# Substitutions in a minibinder against an AbiEii/AbiGii toxin family protein

The target is a Streptomycetaceae nucleotidyl transferase of the AbiEii/AbiGii toxin family, or possibly one domain of it.

Target sequence: MIGTKVRALADRGTVRDLIDVQAASRHRSTADLESLGRRRAQDEFSLEDLRDRLIGADWYEDEDYTAYGLTSRQIEELKAWALEWAEDLGARIHDENA

Starting binder sequence: SLKGKNLTPKERKKLKIRLGTIAQAAYLDFRYDVRKAREQGKSNADIRAIGNATLKYINDATDEELAVLGLEELIADVKAKKDAIREVAGL

Backbone model:
């Protein structure tokens, strides 16, 4: 249930939520992930909340990620993935989603 | 205000993440706002005003809680973002 995972990321933004959605992103575009989350969230899903949770990835300790078995390289990759998506969302929210 | 609060380690961690996110989101929005303002031909004074408004927002949203938490790494990161805003805005 990929849409449930995207909703959890937007609602909570935990390390587990980040890891789960990053894994799903290997087979889905960010636009698909956003659409799937919207269908699960009803009226409560916010792209701004999702954007903020993705920014929050930088603020977890490395220990929080290594508890799930991520290497330093994997942590860097996850943080870069999250920030790239957050920057894309920020631009689109400004330009397309009022 | 955090006056009189007894935060658990978990609550302190969540507050750290929230404050870091506030400052980083404000910085990204600032960079976007400056880019759009320059595309629209706004003056250097307009760019400085955007910078000053962003600095005020970060200060108002984070200063008290940063002082209460006393997390040196977070304080340094917020300061670095404010310094970058000053540099970009020409302050």
């Amino acid at each position: 249930m990929i849409g449930t995972k995207v909703r959890a990321l937007a609602d909570r933004g935990t390390v587990r939520d980040l890891i789960d959605v990053q894994a799903a992103s290997r087979h889905r575009s960010t636009a698909d992930l956003e659409s799937l989350g919207r269908r699960r969230a009803q009226d409560e899903f916010s792209l701004e909340d999702l954007r903020d949770r993705l920014i929050g990835a930088d603020w977890y300790e490395d220990e929080d990620y290594t508890a799930y078995g991520l290497t330093s390289r994997q942590i860097e990759e996850l943080k870069a993935w999250a920030l790239e998506w957050a920057e894309d969302l920020g631009a689109r929210i400004h330009d397309e989603n009022a | 205000s955090l006056k009189g609060k007894n935060l658990t380690p978990k609550e302190r961690k969540k507050l750290k993440i929230r404050l870091g996110t506030i400052a980083q989101a404000a910085y990204l929005d600032f960079r976007y706002d400056v880019r759009k303002a320059r595309e629209q031909g706004k003056s250097n004074a307009d760019i400085r005003a955007i910078g000053n408004a962003t600095l005020k927002y970060i200060n108002d949203a984070t200063d008290e809680e940063l002082a209460v938490l006393g997390l040196e790494e977070l304080i340094a990161d917020v300061k670095a973002k404010k310094d970058a805003i000053r540099e970009v805005a020409g302050l």

All structures and binding effects described here are computed rather than measured.

## 1. Leu28→Met

Leu28, in the binder's first helix, rests against the target's Glu87. The predicted call on Leu28→Met: better, and this mutant becomes the current lead. Methionine keeps that contact and adds the target's Ile55, although binder Lys16 loses a hydrogen bond to the backbone of target Trp59. A longer, flexible nonpolar chain probably spans this surface more easily than branched leucine.

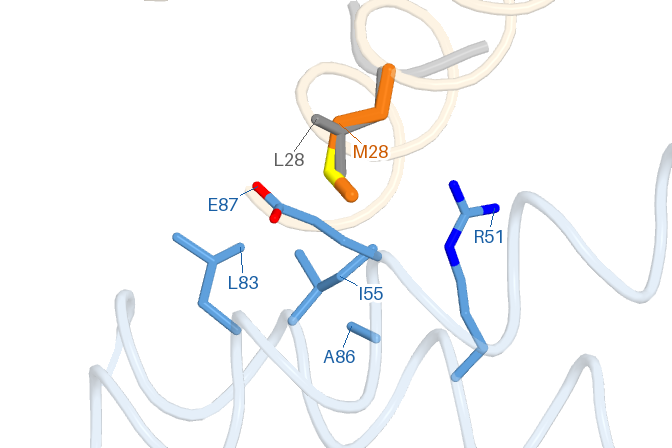
Leu28→Met near target Ile55 and Glu87, with the old side chain gray, the new one orange and target residues blue. Only one of the repeated predictions is pictured each time, with dashes for its possible hydrogen bonds; the discussion ignores those that don't recur across predictions.

## 2. Met28→Lys/Tyr32→Trp

One turn beyond Met28, binder Tyr32 lies against the target's Ala91 and His94 and hydrogen-bonds to Asp95. Met28→Lys/Tyr32→Trp is likely a major setback. No reliable complex emerges. Charge beside target Ile55 or loss of the tyrosine hydroxyl could be responsible.

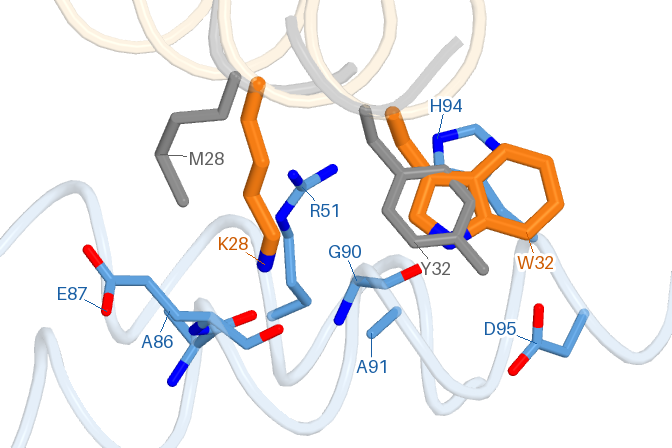
Met28→Lys/Tyr32→Trp laid onto the lead's pose, near target Glu87, His94 and Asp95.

## 3. Lys16→Asp/Gln24→Met

In the first helix, Lys16 forms a salt bridge with the target's loop residue Glu61, while Gln24 contacts target Ile55 and hydrogen-bonds to Trp59. The predicted outcome of Lys16→Asp/Gln24→Met is a large loss. The binder's placement becomes uncertain. Aspartate may repel Glu61, and methionine lacks the hydrogen-bonding amide.

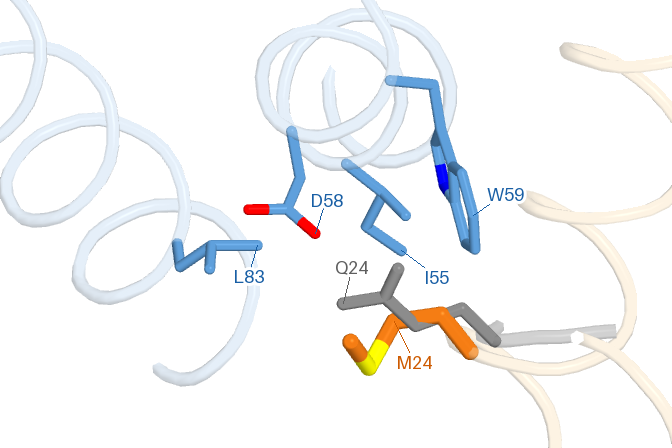
Gln24→Met near target Ile55, Asp58 and Trp59.

## 4. Lys13→Asp/Tyr32→Pro

Binder Lys13 leans on the target's Tyr60 and pairs with Asp64, at the opposite end of the interface from Tyr32. Lys13→Asp/Tyr32→Pro is expected to render the binder far less potent. It finds no convincing position on the target. Either change could be at fault, since one puts like charges together and the other puts proline in a helix.

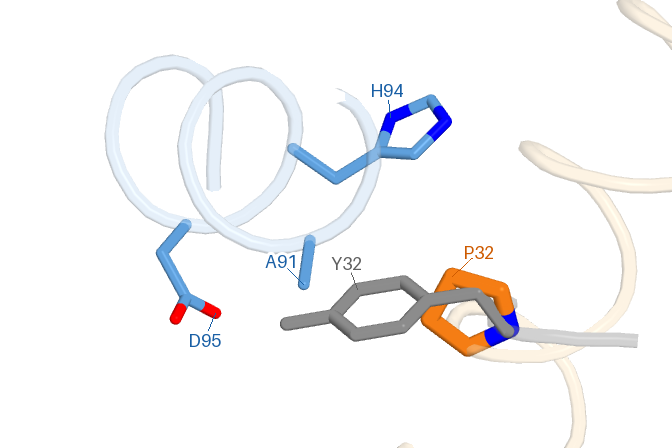
Tyr32→Pro laid onto the lead's pose, near target Ala91, His94 and Asp95.

## 5. Lys16→Arg/Leu74→Phe

Lys16 pairs with target Glu61, and Leu74, in the binder's third helix, touches target Trp59. Carrying Lys16→Arg/Leu74→Phe, the binder is predicted to attach more firmly, and both substitutions enter the lead. Arg16 hydrogen-bonds to the Trp59 backbone and binder Gln24 now packs against that tryptophan, while Phe74 makes no persistent target contact. A better fit around Trp59 is plausible, but neither substitution can be credited alone.

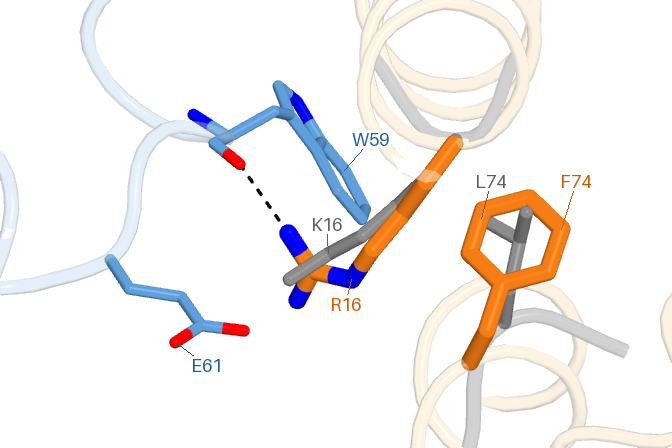
Lys16→Arg/Leu74→Phe beside target Trp59 and Glu61.

## 6. Gln24→Met

Gln24 now nestles against the target's Ile55, Asp58 and Trp59, hydrogen-bonding to the latter two. The predicted call on Gln24→Met: much worse. Methionine retains only Ile55. The two side chains are similar in size, which suggests that the amide is what matters.

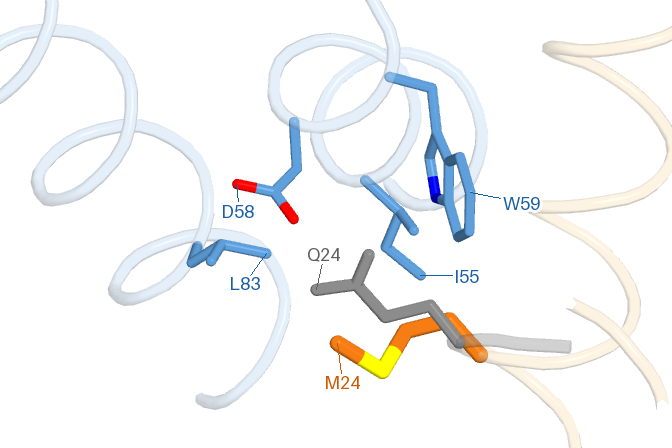
Gln24→Met beside target Ile55, Asp58 and Trp59.

## 7. Thr21→Leu/Asp77→Met

Thr21, in the first helix, sits against the target's Asp52 and Ile55; Asp77, in the third, touches target Trp59. Thr21→Leu/Asp77→Met is likely a severe setback. The complex cannot be modelled with confidence. Leucine may crowd the target helix, though its effect cannot be separated from the methionine's.

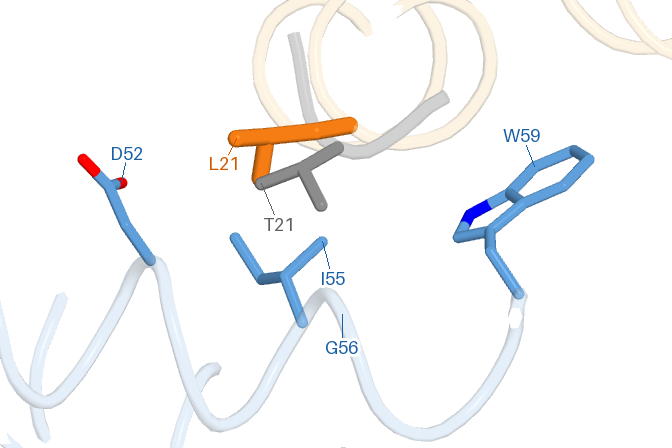
Thr21→Leu facing target Asp52, Ile55 and Gly56.

## 8. Asp33→His

Asp33, in the first helix, has no lasting contact with the target. The computed outcome of Asp33→His is an improvement, and the mutant becomes the lead. Histidine only grazes target His94, and binder Lys13 loses its packing with Tyr60, so contacts explain little. Removing a negative charge near an acidic target may help.

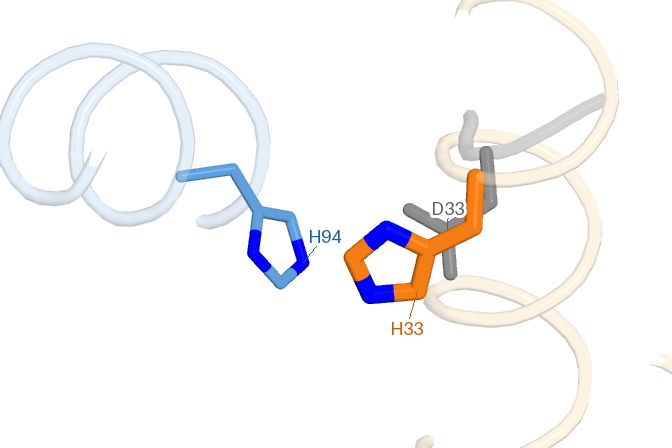
Asp33→His near target His94.

## 9. Ala25→Tyr

Ala25, in the first helix, lightly brushes the target's Arg51, Asp52 and Ile55. Ala25→Tyr is predicted to render the binder less potent. Yet tyrosine packs against these same residues, and binder Thr21 gains contact with target Gly56. More contact need not mean a better fit: the ring may strain a closely spaced pair of helices.

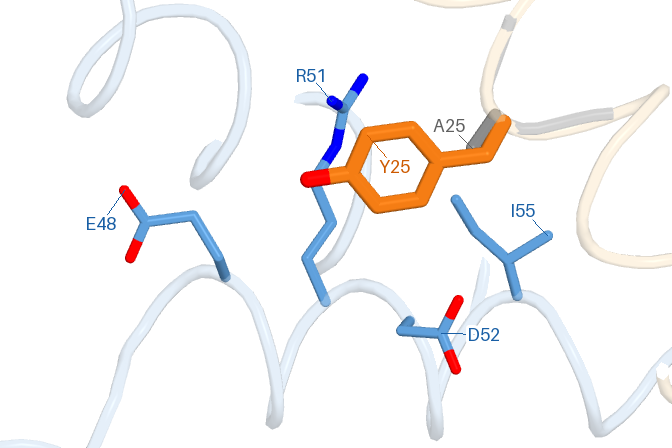
Ala25→Tyr among target Arg51, Asp52 and Ile55.

## 10. Lys13→Gln/Ala25→Glu

In the current lead, Lys13 holds its salt bridge to target Asp64, and Ala25 lies near target Asp52. Carrying Lys13→Gln/Ala25→Glu, the binder is expected to attach far less firmly. No dependable binding mode remains. Losing the ion pair and forcing a larger, acidic residue toward Asp52 could both contribute.

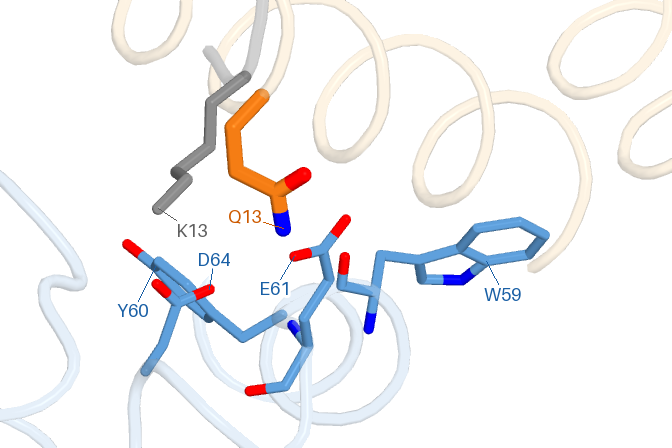
Lys13→Gln laid onto the lead's pose, near target Tyr60 and Asp64.

## 11. Gln24→Val

Gln24 contacts the target's Ile55 and Trp59 and hydrogen-bonds to Asp58 and Trp59. The predicted call on Gln24→Val: worse. Valine preserves the packing but not the hydrogen bonds, so nonpolar contact alone seems insufficient. Binder Met28 and Phe74, which in the current lead reach target Leu83 and Trp59 respectively, also lose those contacts.

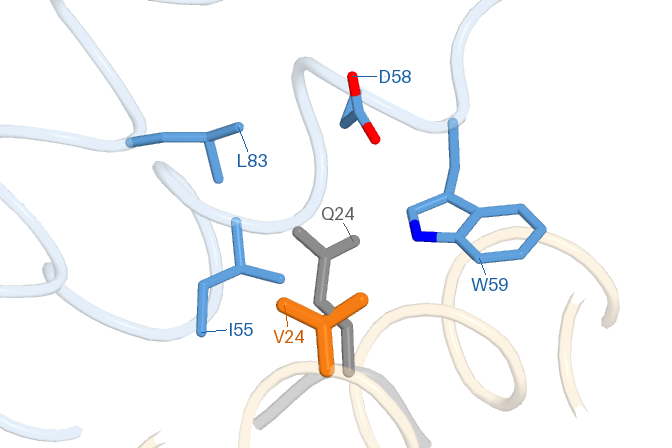
Gln24→Val beside target Ile55, Asp58 and Trp59.

## 12. Tyr32→Gln/Phe74→Asp

Binder Tyr32 engages the target's His94 and Asp95, and Phe74 rests on target Trp59. Tyr32→Gln/Phe74→Asp is likely a large setback. The docking becomes unreliable. Both aromatic rings disappear, and aspartate is presumably a poor partner for tryptophan at position 74, but the two effects are confounded.

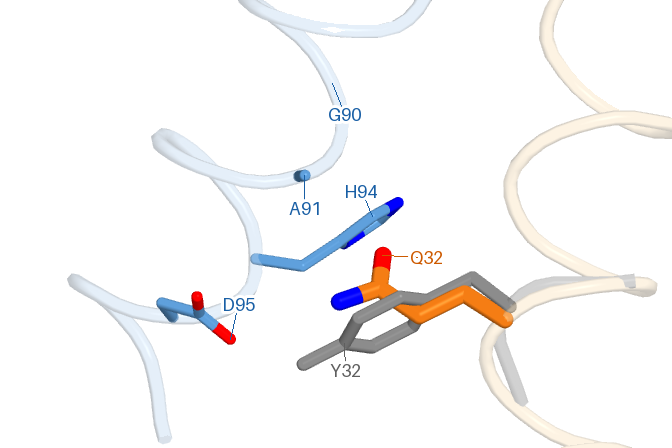
Tyr32→Gln laid onto the lead's pose, near target His94 and Asp95.

## 13. Thr21→Phe

Binder Thr21 fits against the target's Asp52 and Ile55. The predicted outcome of Thr21→Phe is a heavy loss. No well-defined complex results. Together with the earlier leucine mutant, this suggests that the site has little room for a larger nonpolar side chain.

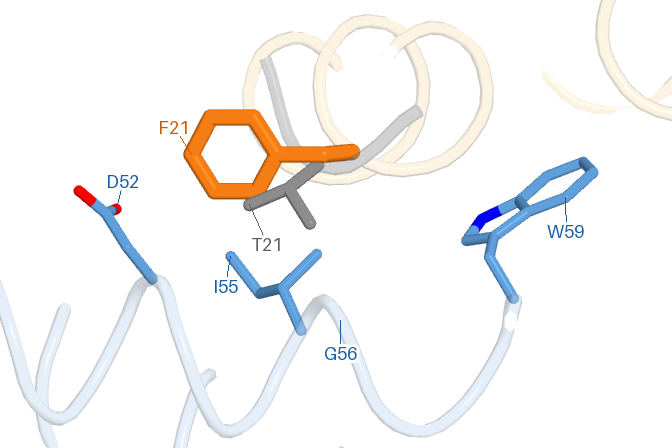
Thr21→Phe facing target Asp52, Ile55 and Gly56.

## 14. Asp29→Gly/His33→Arg

Asp29, in the first helix, forms a salt bridge with target Arg51 and both contacts and hydrogen-bonds to His94, which binder His33 just reaches. Asp29→Gly/His33→Arg is predicted to render the binder much less potent. Neither new residue holds a target contact, and binder Phe74 leaves Trp59. Loss of the aspartate's polar network is a reasonable explanation, though arginine may share the blame.

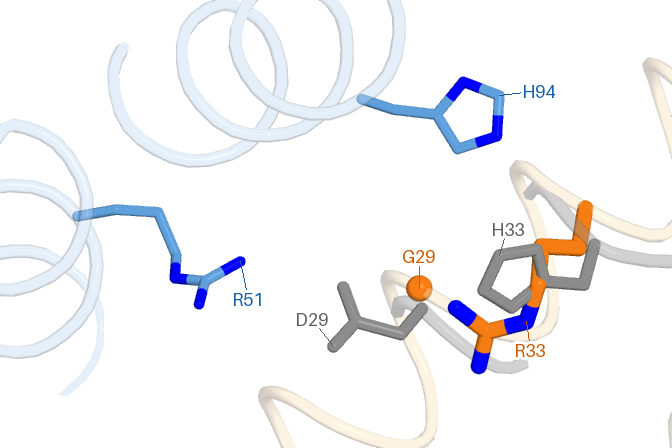
Asp29→Gly/His33→Arg near target Arg51 and His94.

## 15. Ile17→Val/Leu71→Asp

Ile17, in the first helix, lies against the target's Trp59 and Tyr60, whereas Leu71, in a binder loop, has no steady partner on the target. Carrying Ile17→Val/Leu71→Asp, the binder is predicted to attach more firmly, and the mutant becomes the lead. Valine contacts target Gly56 and Tyr60, and binder Lys13 regains its packing with Tyr60. The smaller residue may let the helix settle closer. Asp71 makes no regular target contact, but an indirect contribution is possible.

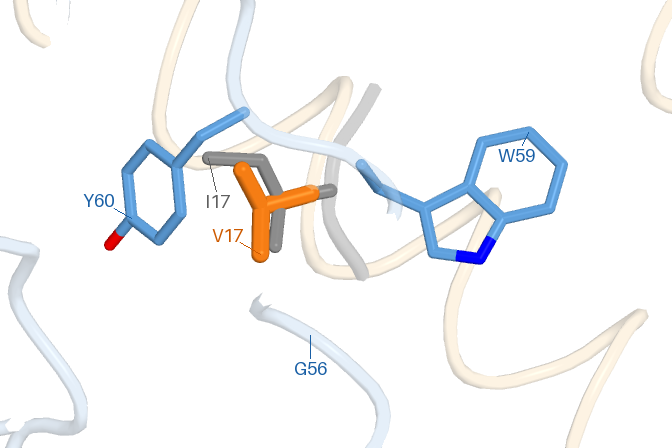
Ile17→Val beside target Gly56, Trp59 and Tyr60.

## 16. Gln24→Lys

In this lead, Gln24 still touches target Ile55 and hydrogen-bonds to Asp58 and Trp59. The predicted call on Gln24→Lys: much worse. Lysine keeps Ile55 and forms a salt bridge with Asp58, but loses Trp59 entirely. An ion pair apparently cannot replace an amide that serves both partners.

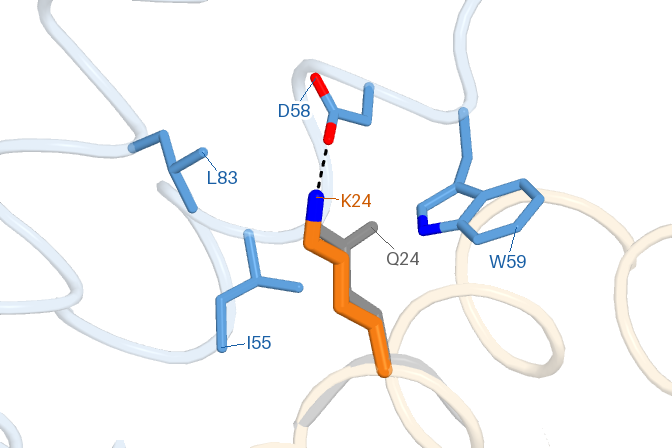
Gln24→Lys beside target Ile55, Asp58 and Trp59.

## 17. Ala25→Phe

Binder Ala25 remains in glancing contact with the target's Arg51, Asp52 and Ile55. Ala25→Phe is likely a major setback. The binder has no clear placement. As with tyrosine, bulk is the probable cause; phenylalanine may fare worse because it offers these charged neighbors no hydroxyl.

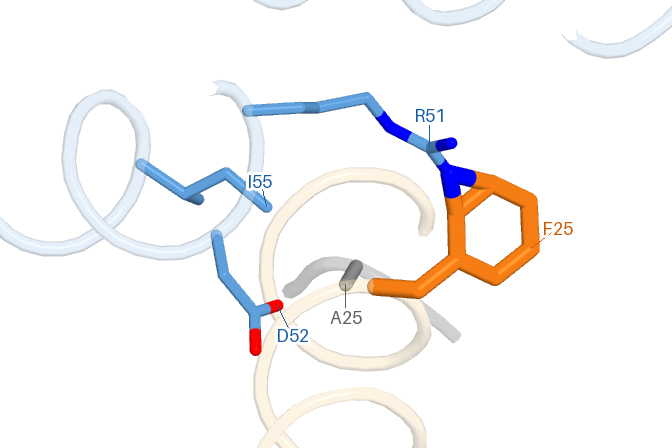
Ala25→Phe among target Arg51, Asp52 and Ile55.

## 18. Gln24→Met

The same substitution as in mutant 6 now meets a lead containing Val17, His33 and Asp71, with Gln24 still bonded to target Asp58 and Trp59. The computed outcome of Gln24→Met is a loss, though milder than before. Methionine now packs against both Ile55 and Trp59, which may soften the penalty, but the hydrogen bonds are again missing.

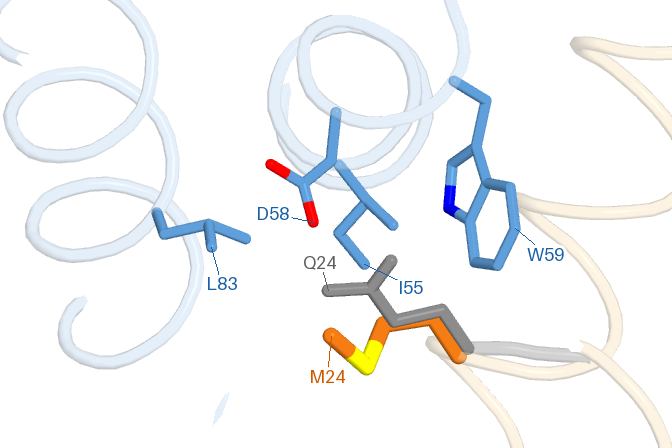
Gln24→Met near target Ile55, Asp58 and Trp59.

## 19. Asp77→Asn

Binder Asp77 borders the target's Trp59. Asp77→Asn is predicted to leave binding about as potent as before, so the lead is unchanged. Asparagine has nearly the same shape and makes the same contact, suggesting that charge matters little here.

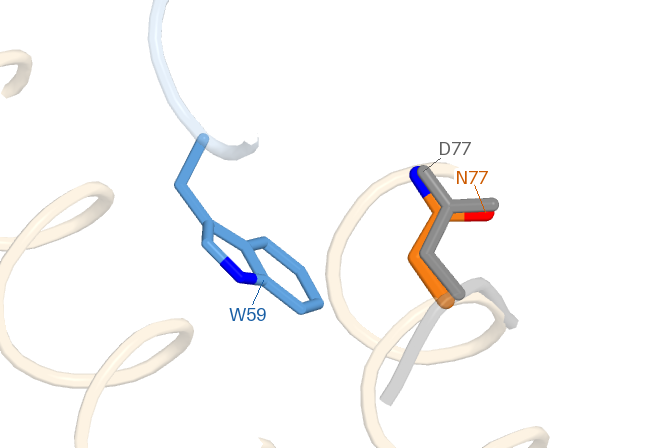
Asp77→Asn beside target Trp59.

## The final design

The best design overall is mutant 15, which carries Lys16→Arg/Ile17→Val/Leu28→Met/Asp33→His/Leu71→Asp/Leu74→Phe. It is predicted to bind far better than the starting design, with a confidently modelled interface.

Final binder sequence: SLKGKNLTPKERKKLRVRLGTIAQAAYMDFRYHVRKAREQGKSNADIRAIGNATLKYINDATDEELAVLGDEEFIADVKAKKDAIREVAGL

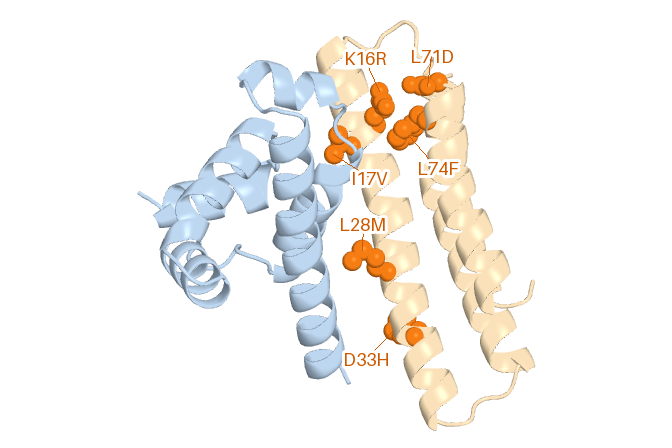
The final complex, with the target pale blue, the binder pale orange and side chains that differ from the start shown as orange spheres.

## What the target wants from a binder

The predictions favor a helix laid along the target's Ile55 and Trp59, with glutamine at binder position 24 hydrogen-bonding to Asp58 and Trp59. Every replacement tried there is predicted to weaken binding. Trp59 also hydrogen-bonds to the backbone of binder Gly20 and is flanked by Phe74, Asp77 and Lys81 from the third helix; asparagine serves about as well at 77.

Along the first helix, the predictions favor small side chains at 21 and 25, and probably valine at 17. Position 28 suits flexible, nonpolar methionine, which in the final design reaches target Ile55, Leu83, Ala86 and Glu87.

Polar contacts hold both ends. Binder Lys13 and Arg16 pair with target Asp64 and Glu61. At the other end, binder Asp29 engages target Arg51 and His94, and Tyr32 engages His94 and Asp95. Support for these four residues comes only from double mutants, whereas histidine is favored over aspartate at 33 on its own.

The predictions argue against aromatic bulk at 21 or 25, against removing the amide at 24 and, less certainly, against acidic residues at 13, 16 or 74 and loss of Asp29 or Tyr32.